# Remodelling a minibinder against 6-carboxy-5,6,7,8-tetrahydropterin synthase

The binder covers an exposed strand of the target, a neighbouring hydrophobic patch and loop, and the target's N-terminal tail. The target is 6-carboxy-5,6,7,8-tetrahydropterin synthase from an unclassified Planctomycetota bacterium, possibly one domain of it. All structures and binding outcomes here are computer predictions, not measurements.

Target sequence: MDFTNTGSVYFSEKFEFAAMHKLWNDDFTEQRNFELFGKCANPTGHGHNYIVEITIKKPIGDNLFSIADFEKIVDDELIKVVDHKNLNVDVPEFGRTNPTVENIAAFAWSKLTGKFNPVILHCVTVWETDRTYCSYYG

Starting 75-residue binder: RLYLDLLKMERTFRLFAENGEELAKLIIYSENGKIYIDFTIYESALDDDDIDDDEEYEKVFEKLLNIFIKAFKEQ

The binder's first strand pairs with the target's through backbone hydrogen bonds at target Ser8, Tyr10, Ser12 and Lys14. Its third helix lies against target Phe3, Val9 and Ile60, and its C-terminal loop reaches target Leu64 to Ser66. Each round changes the best binder so far, called the parent sequence, and is compared with it.

## Round 1: A71Q and Q75N

With A71Q and Q75N, the design is predicted to bind better. In the third helix, Ala71 touches target Val9 and bonds to Lys58 through its backbone. The longer, polar Gln71 hydrogen-bonds to the target's Lys58 and Gly61 backbone, packs against Ile60, and pairs its own backbone with Phe65. Terminal Asn75 loses the contact with target Leu64, while binder Lys73 gains backbone bonds to target Phe65 and Ile67. This network plausibly anchors the binder's end, though neither change is tested alone. Both enter the parent sequence.

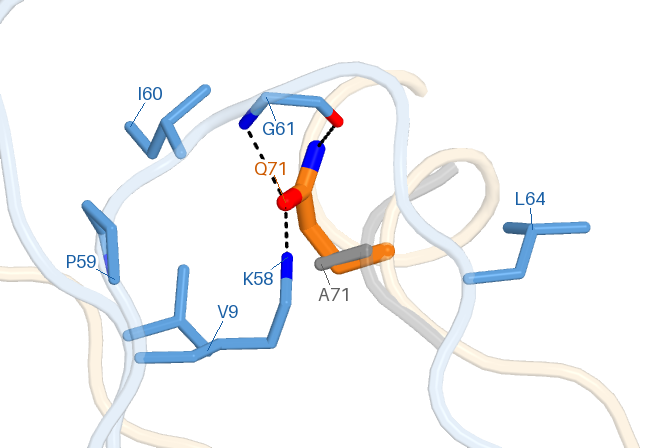
A71Q near target Lys58, Ile60 and Gly61, with the old side chain gray, the new one orange and target residues blue. These views use one predicted model apiece and draw its polar contacts as dashes; the text follows the consensus of the predictions, so the two can differ.

## Round 2: E10A and F68L

The E10A and F68L variant is predicted to bind worse. On the first strand, Ala10 keeps the backbone bond to target Lys14 but gives up glutamate's packing and salt bridge. In the third helix, Leu68 still touches target Val9. Either smaller side chain might contribute, and both are dropped.

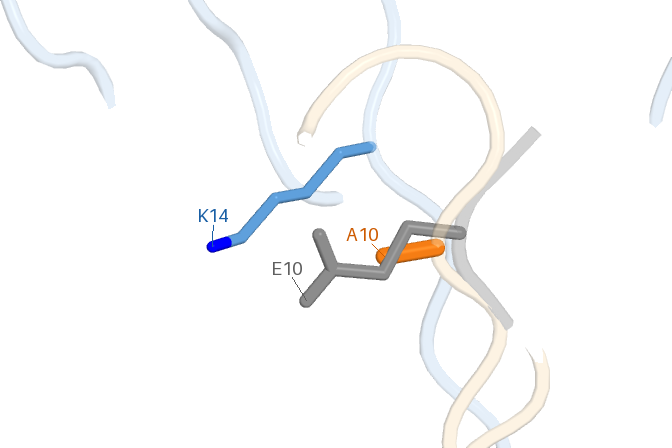
E10A beside target Lys14.

## Round 3: M9Y, L23Y and K73W

Together, M9Y, L23Y and K73W give far worse predicted binding. Tyr9, previously a methionine with little contact, lies along target Glu13 to Phe15. Tyr23, on the second strand, still meets target Phe3. In the terminal loop, Trp73 packs against target Leu64 to Ser66 but loses the backbone bond to Phe65. The large rings may disturb backbone alignment despite their added contact. The parent sequence stands.

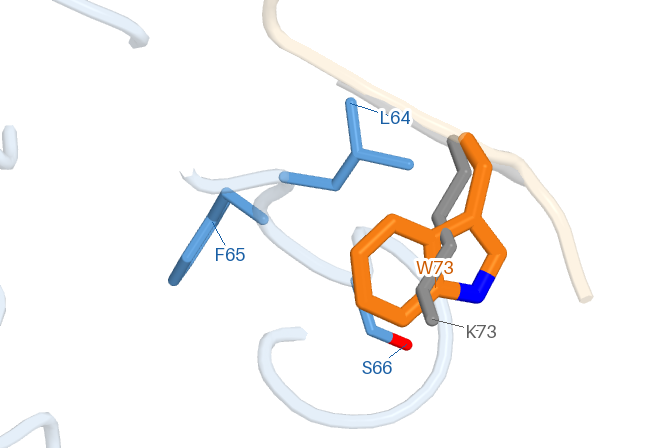
K73W against target Leu64, Phe65 and Ser66.

## Round 4: L15Y, Q71F and K73I

The design carrying L15Y, Q71F and K73I is predicted to bind far worse. Strand residue Tyr15 keeps target Ile60 and adds a bond to the Thr6 backbone. Phe71 packs among target Val9, Phe11, Lys58 and Phe65 but forms none of glutamine's hydrogen bonds, and Ile73 makes no lasting contact. Binder Phe72 also loses target Phe11 and Phe65, suggesting that the new ring competes for its place. None is kept.

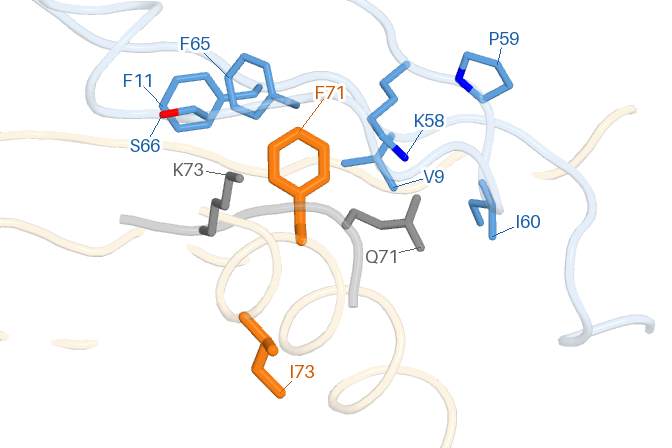
Q71F and K73I near target Val9, Phe11, Lys58 and Phe65.

## Round 5: F13Y and I69L

F13Y with I69L leaves predicted binding about the same. On the first strand, Tyr13 retains target Phe11 but loses Ile67, so the added hydroxyl seems tolerated without being useful. Helix position 69 stays out of the interface with either residue. The parent sequence is retained.

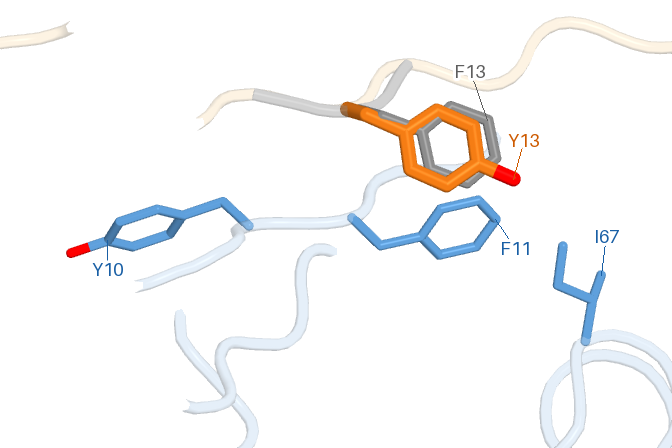
F13Y beside target Phe11 and Ile67.

## Round 6: F16D, K73H and E74Y

After F16D, K73H and E74Y, the design is predicted to bind about as well. Strand residue Asp16 keeps both the backbone bond to target Ser8 and the contact with Tyr10, so a ring appears unnecessary there. His73 reproduces lysine's loop contacts. Tyr74 adds packing against target Ile67 and Ala68 and a hydrogen bond to Glu71, without net benefit. These changes are set aside.

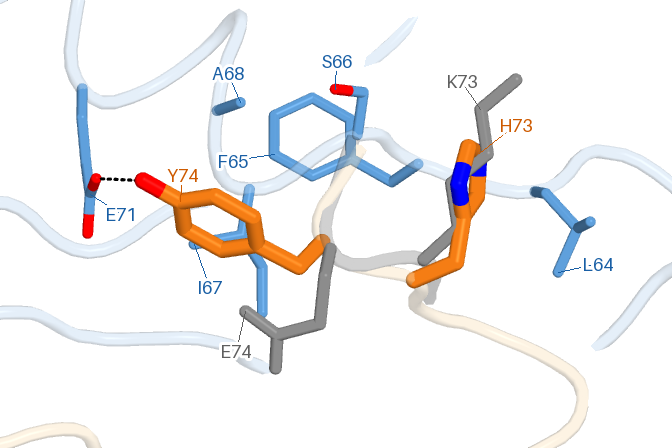
K73H and E74Y along target Leu64 to Ala68 and Glu71.

## Round 7: L7Y and R11Y

Predicted binding is worse with L7Y and R11Y. Position 7, in the first helix, makes no steady contact before or after. Strand residue Arg11 forms salt bridges with target Glu13 and Glu71; tyrosine preserves its packing but offers only a hydrogen bond to Glu71. Lost charge pairing may contribute, as may the lost backbone bonds at binder positions 73 and 74. Neither change is kept.

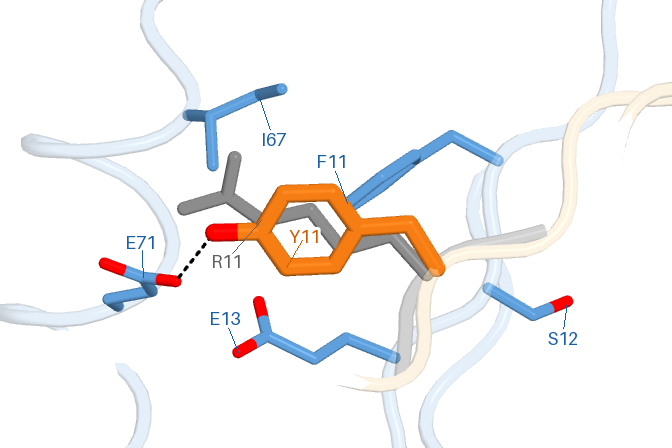
R11Y among target Phe11, Glu13, Ile67 and Glu71.

## Round 8: L15M and F72A

Combining L15M and F72A gives a design predicted to bind worse. Met15 touches target Ile60 as leucine does. At the start of the terminal loop, Phe72 lies against target Val9, Phe11, Lys58, Phe65 and Ile67, whereas alanine only grazes Ile67. Uncovering this largely hydrophobic patch is the likelier cause. The parent sequence stays.

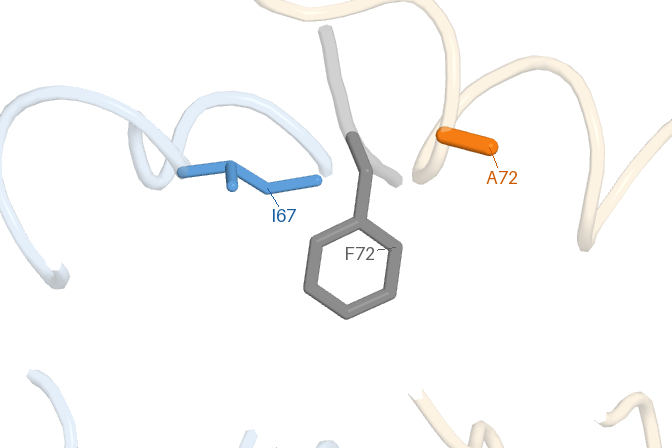
F72A near target Ile67, with the old binder laid onto the new pose.

## Round 9: M9L, F16I and K73P

With M9L, F16I and K73P, the binder is predicted to bind better. Leu9 gains a hydrophobic contact with target Ile51, and Ile16 preserves the contacts with target Ser8 and Tyr10. Pro73 packs against target Leu64 to Ser66 and keeps the backbone bond to Ile67; the bond to Phe65 goes, as proline has no amide hydrogen. Proline may stiffen the loop, while leucine and isoleucine suit a strand, but their contributions cannot be separated. All three join the parent sequence.

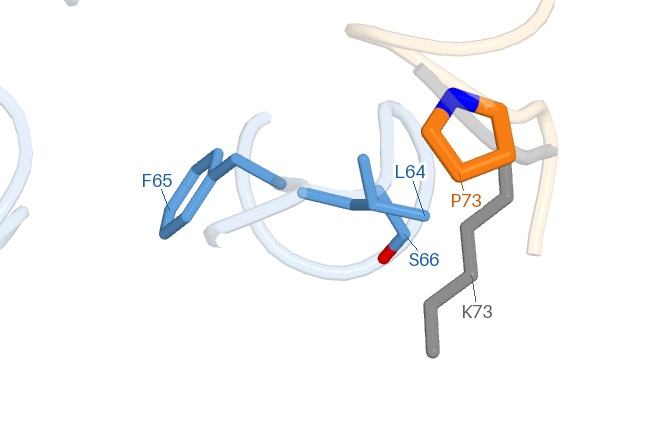
K73P against target Leu64, Phe65 and Ser66.

## Round 10: K63W and P73F

K63W plus P73F makes predicted binding far worse. In the third helix, Trp63 spreads over target Met1 to Phe3 but loses lysine's hydrogen bond to the Met1 backbone. Phe73 touches only target Ile67, abandoning proline's loop contacts, and binder Gln71 loses its backbone bond to target Phe65. The terminal loop appears to be dislodged. Both changes are discarded.

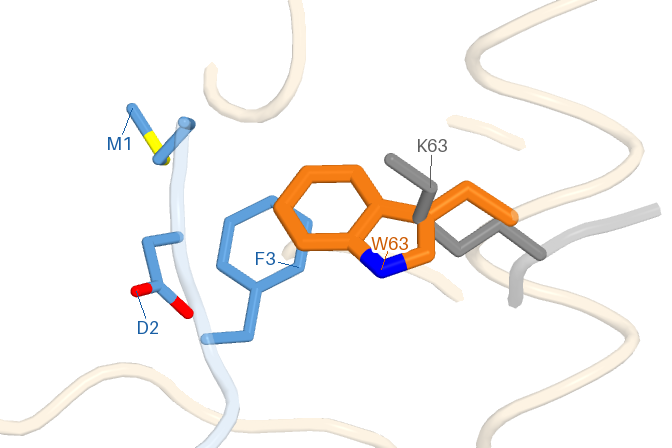
K63W beside target Met1, Asp2 and Phe3.

## Round 11: E18K and E74Y

The E18K and E74Y pair leaves predicted binding essentially unchanged. In the loop after the first strand, Lys18 keeps its packing against target Thr6 and adds a backbone bond. Tyr74 adds a backbone bond to target Ile67 and packs against Ile67 and Ala68. These peripheral additions seem to matter little and are not adopted.

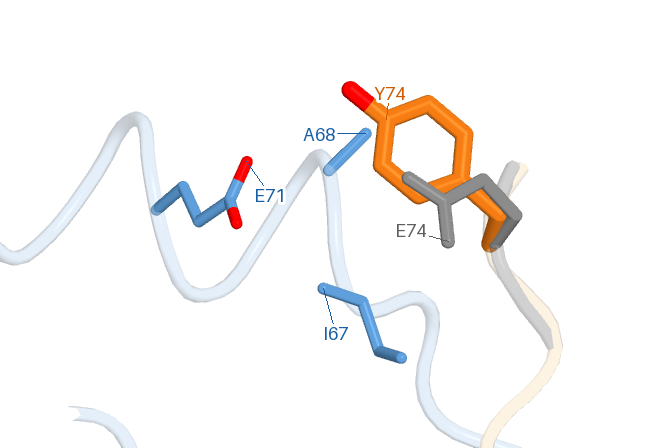
E74Y near target Ile67, Ala68 and Glu71.

## Round 12: K8G, R11Q and E74Y

With K8G, R11Q and E74Y, predicted binding stays about level. Loop residue Gly8 trades lysine's packing on target Glu13 and Glu71 for a backbone bond to Glu13. Gln11 replaces arginine's salt bridges with a hydrogen bond to target Glu13, and Tyr74 again meets target Ile67. The salt bridges thus appear dispensable in this setting, although the other changes may compensate. The parent sequence is unchanged.

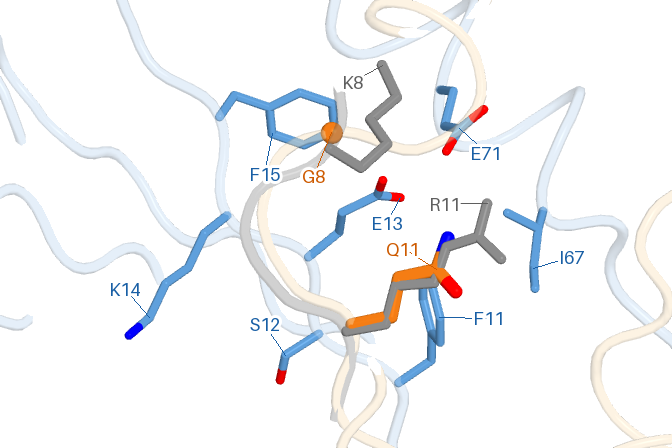
R11Q and K8G near target Phe11, Glu13 and Glu71.

## Round 13: R11Q, A45G and L64H

The variant with R11Q, A45G and L64H is predicted to bind worse. Gln11 loses the salt bridges and this time makes no hydrogen bond to target Glu13. Loop residue Ala45 and helix residue Leu64 both pack against target Phe3, which glycine and histidine scarcely reach. Since R11Q is tolerated in round 12, weaker cover for that ring is a reasonable suspect. None is retained.

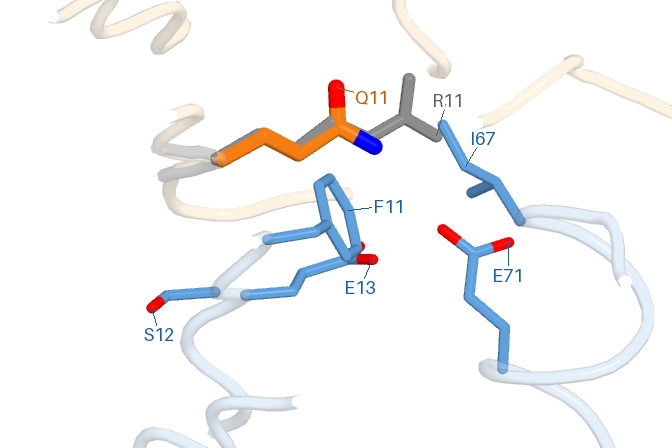
R11Q near target Phe11, Glu13, Ile67 and Glu71.

## Round 14: A45G and F72L

For A45G with F72L, the prediction is far worse binding. Gly45 again loosens the contact with target Phe3. Leu72 touches target Phe11 and Ile67 but loses phenylalanine's contacts with Val9, Tyr10, Ile56 and Lys58. Together with round 8, this suggests that the patch needs a broad ring, though A45G may share the blame. Both changes are dropped.

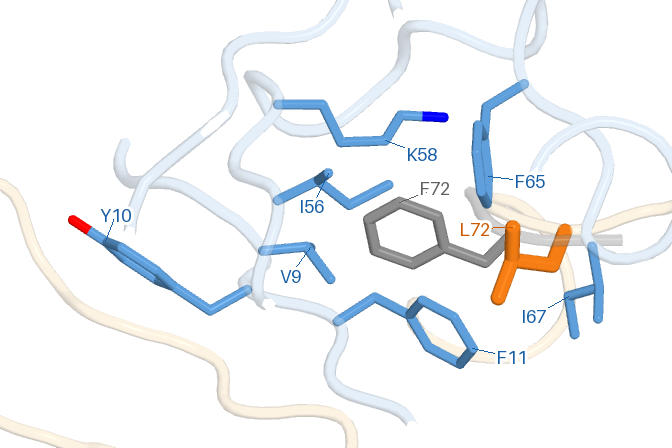
F72L among target Val9, Phe11, Ile56, Lys58 and Ile67.

## Round 15: E10Q, E18K and D47G

E10Q, E18K and D47G make little difference to predicted binding. Gln10 keeps the packing and backbone bond with target Lys14, losing both the salt bridge and an unfavorable approach to negatively charged target Glu53. These effects may cancel; alongside round 2, this hints that length matters more than charge. Lys18 still touches target Thr6, and loop position 47 remains marginal. The parent sequence stands.

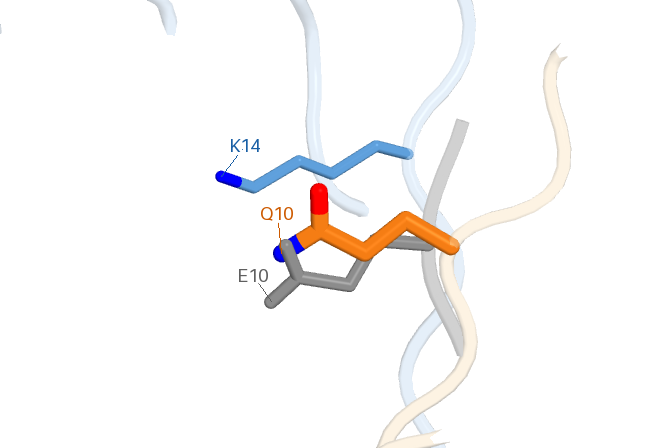
E10Q beside target Lys14.

## Round 16: R14K, A45K and E74R

With R14K, A45K and E74R, the design is predicted to bind worse. Strand residue Lys14 and loop residue Arg74 keep their backbone bonds to target Tyr10 and Ala68, respectively. Lys45 loses alanine's contact with target Phe3, perhaps because a long, charged chain fits poorly there. The added positive charge could also matter. None is carried forward.

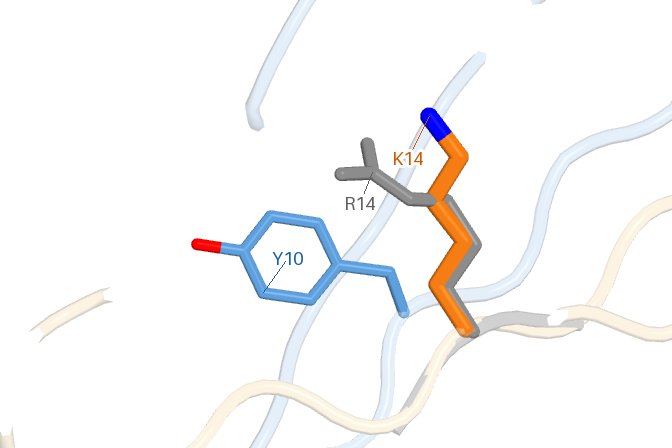
R14K beside target Tyr10.

## Round 17: V60L and K70V

The V60L and K70V design is predicted to bind far worse. Both positions lie in the third helix, where Val60 packs against target Phe3 and Lys70 only brushes target Leu64. The variant has no reliably modelled binding position, so contacts cannot explain the result. Leucine might crowd the site, or valine might weaken the helix. Neither is kept.

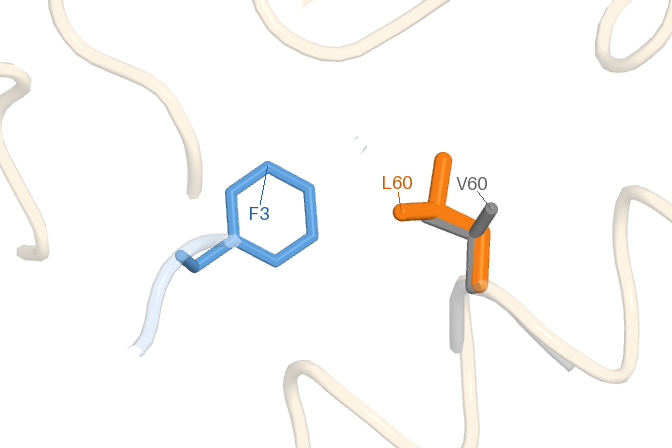
V60L near target Phe3, with the variant laid onto the earlier design's pose.

## Round 18: R11I and Q71Y

Introducing R11I and Q71Y gives far worse predicted binding. Ile11 loses the salt bridges and the contact with target Ile67. Tyr71 still hydrogen-bonds to target Lys58, but the bonds to Gly61 and Phe65 disappear, and binder Phe72 leaves target Val9, Tyr10 and Phe11. As in round 4, a ring at position 71 seems to displace its neighbour. The parent sequence is retained.

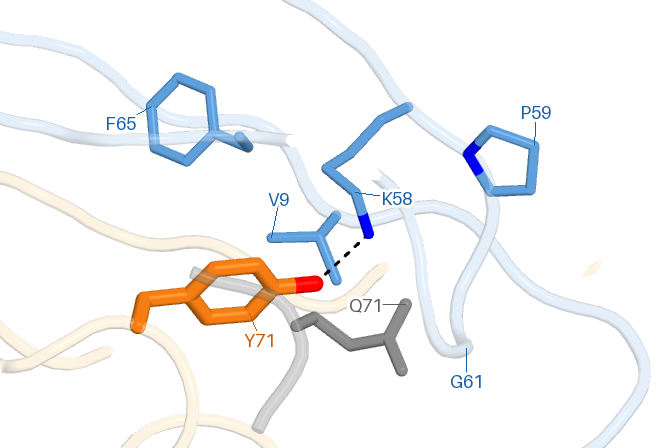
Q71Y near target Val9, Lys58, Gly61 and Phe65, with the old binder laid onto the new pose.

## Round 19: R11H and S44W

The binder with R11H and S44W is predicted to bind worse. His11 preserves arginine's packing and hydrogen-bonds to target Glu13, but forms neither salt bridge. Loop residue Trp44, like serine, hardly reaches target Met1. Lost charge pairing may contribute, but round 12 shows that it can be tolerated, so the cause remains uncertain. Both changes are dropped.

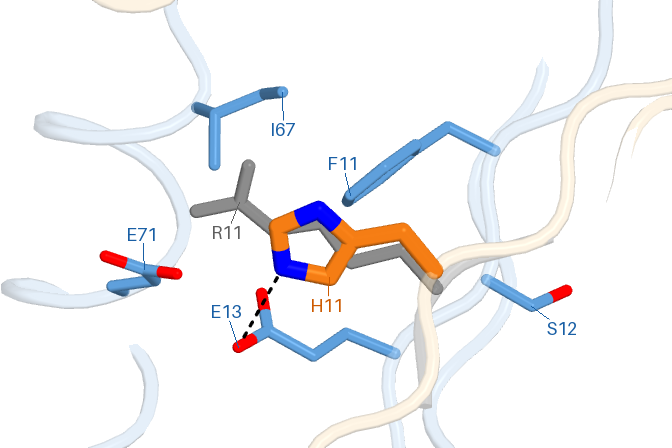
R11H among target Phe11, Glu13, Ile67 and Glu71.

## M9L, F16I, A71Q, K73P and Q75N together

The best design overall is the parent sequence from round 9. It has a confidently modelled interface and is predicted to bind far better than the starting binder.

Final sequence: RLYLDLLKLERTFRLIAENGEELAKLIIYSENGKIYIDFTIYESALDDDDIDDDEEYEKVFEKLLNIFIKQFPEN

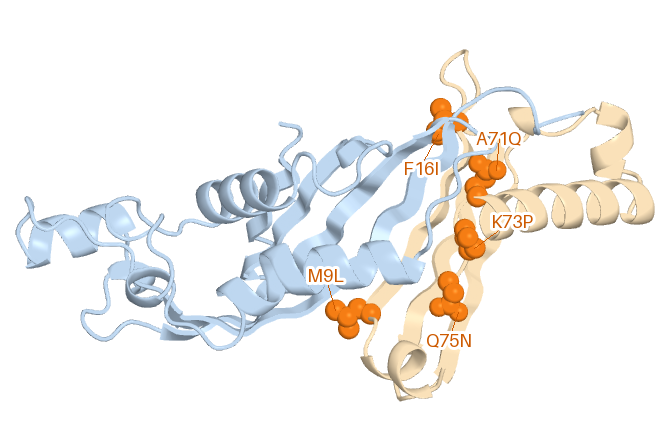
The whole final complex, with the target pale blue, the binder pale orange and side chains that differ from the start as orange spheres.

## What this target wants from a binder

Although no change is tested alone, the predictions favor a paired strand with a closely fitted C-terminal anchor. Binder positions 10, 12, 14 and 16 supply the backbone pairing, and position 16 accepts varied side chains. Glutamate or glutamine suits position 10. Leu9 offers a hydrophobic contact to target Ile51, and binder Phe13 covers target Phe11. Arg11 is the safest partner for target Glu13 and Glu71, though glutamine is tolerated in one combination.

At the anchor, the predictions favor polar Gln71 for target Lys58 and the nearby backbone, aromatic Phe72 for the patch around target Val9 and Phe11, and compact Pro73 against target Leu64 to Ser66. Lysine and histidine are also accommodated at position 73. Target Phe3 appears best served by close, largely nonpolar packing from binder Leu23, Ala45, Val60, Leu64 and Ile67.

The predictions argue against aromatic rings at binder position 71, smaller residues at 72, tryptophan, phenylalanine or isoleucine at 73, and loosening the packing around target Phe3. Extra contacts at binder positions 18 and 74 bring no clear predicted gain.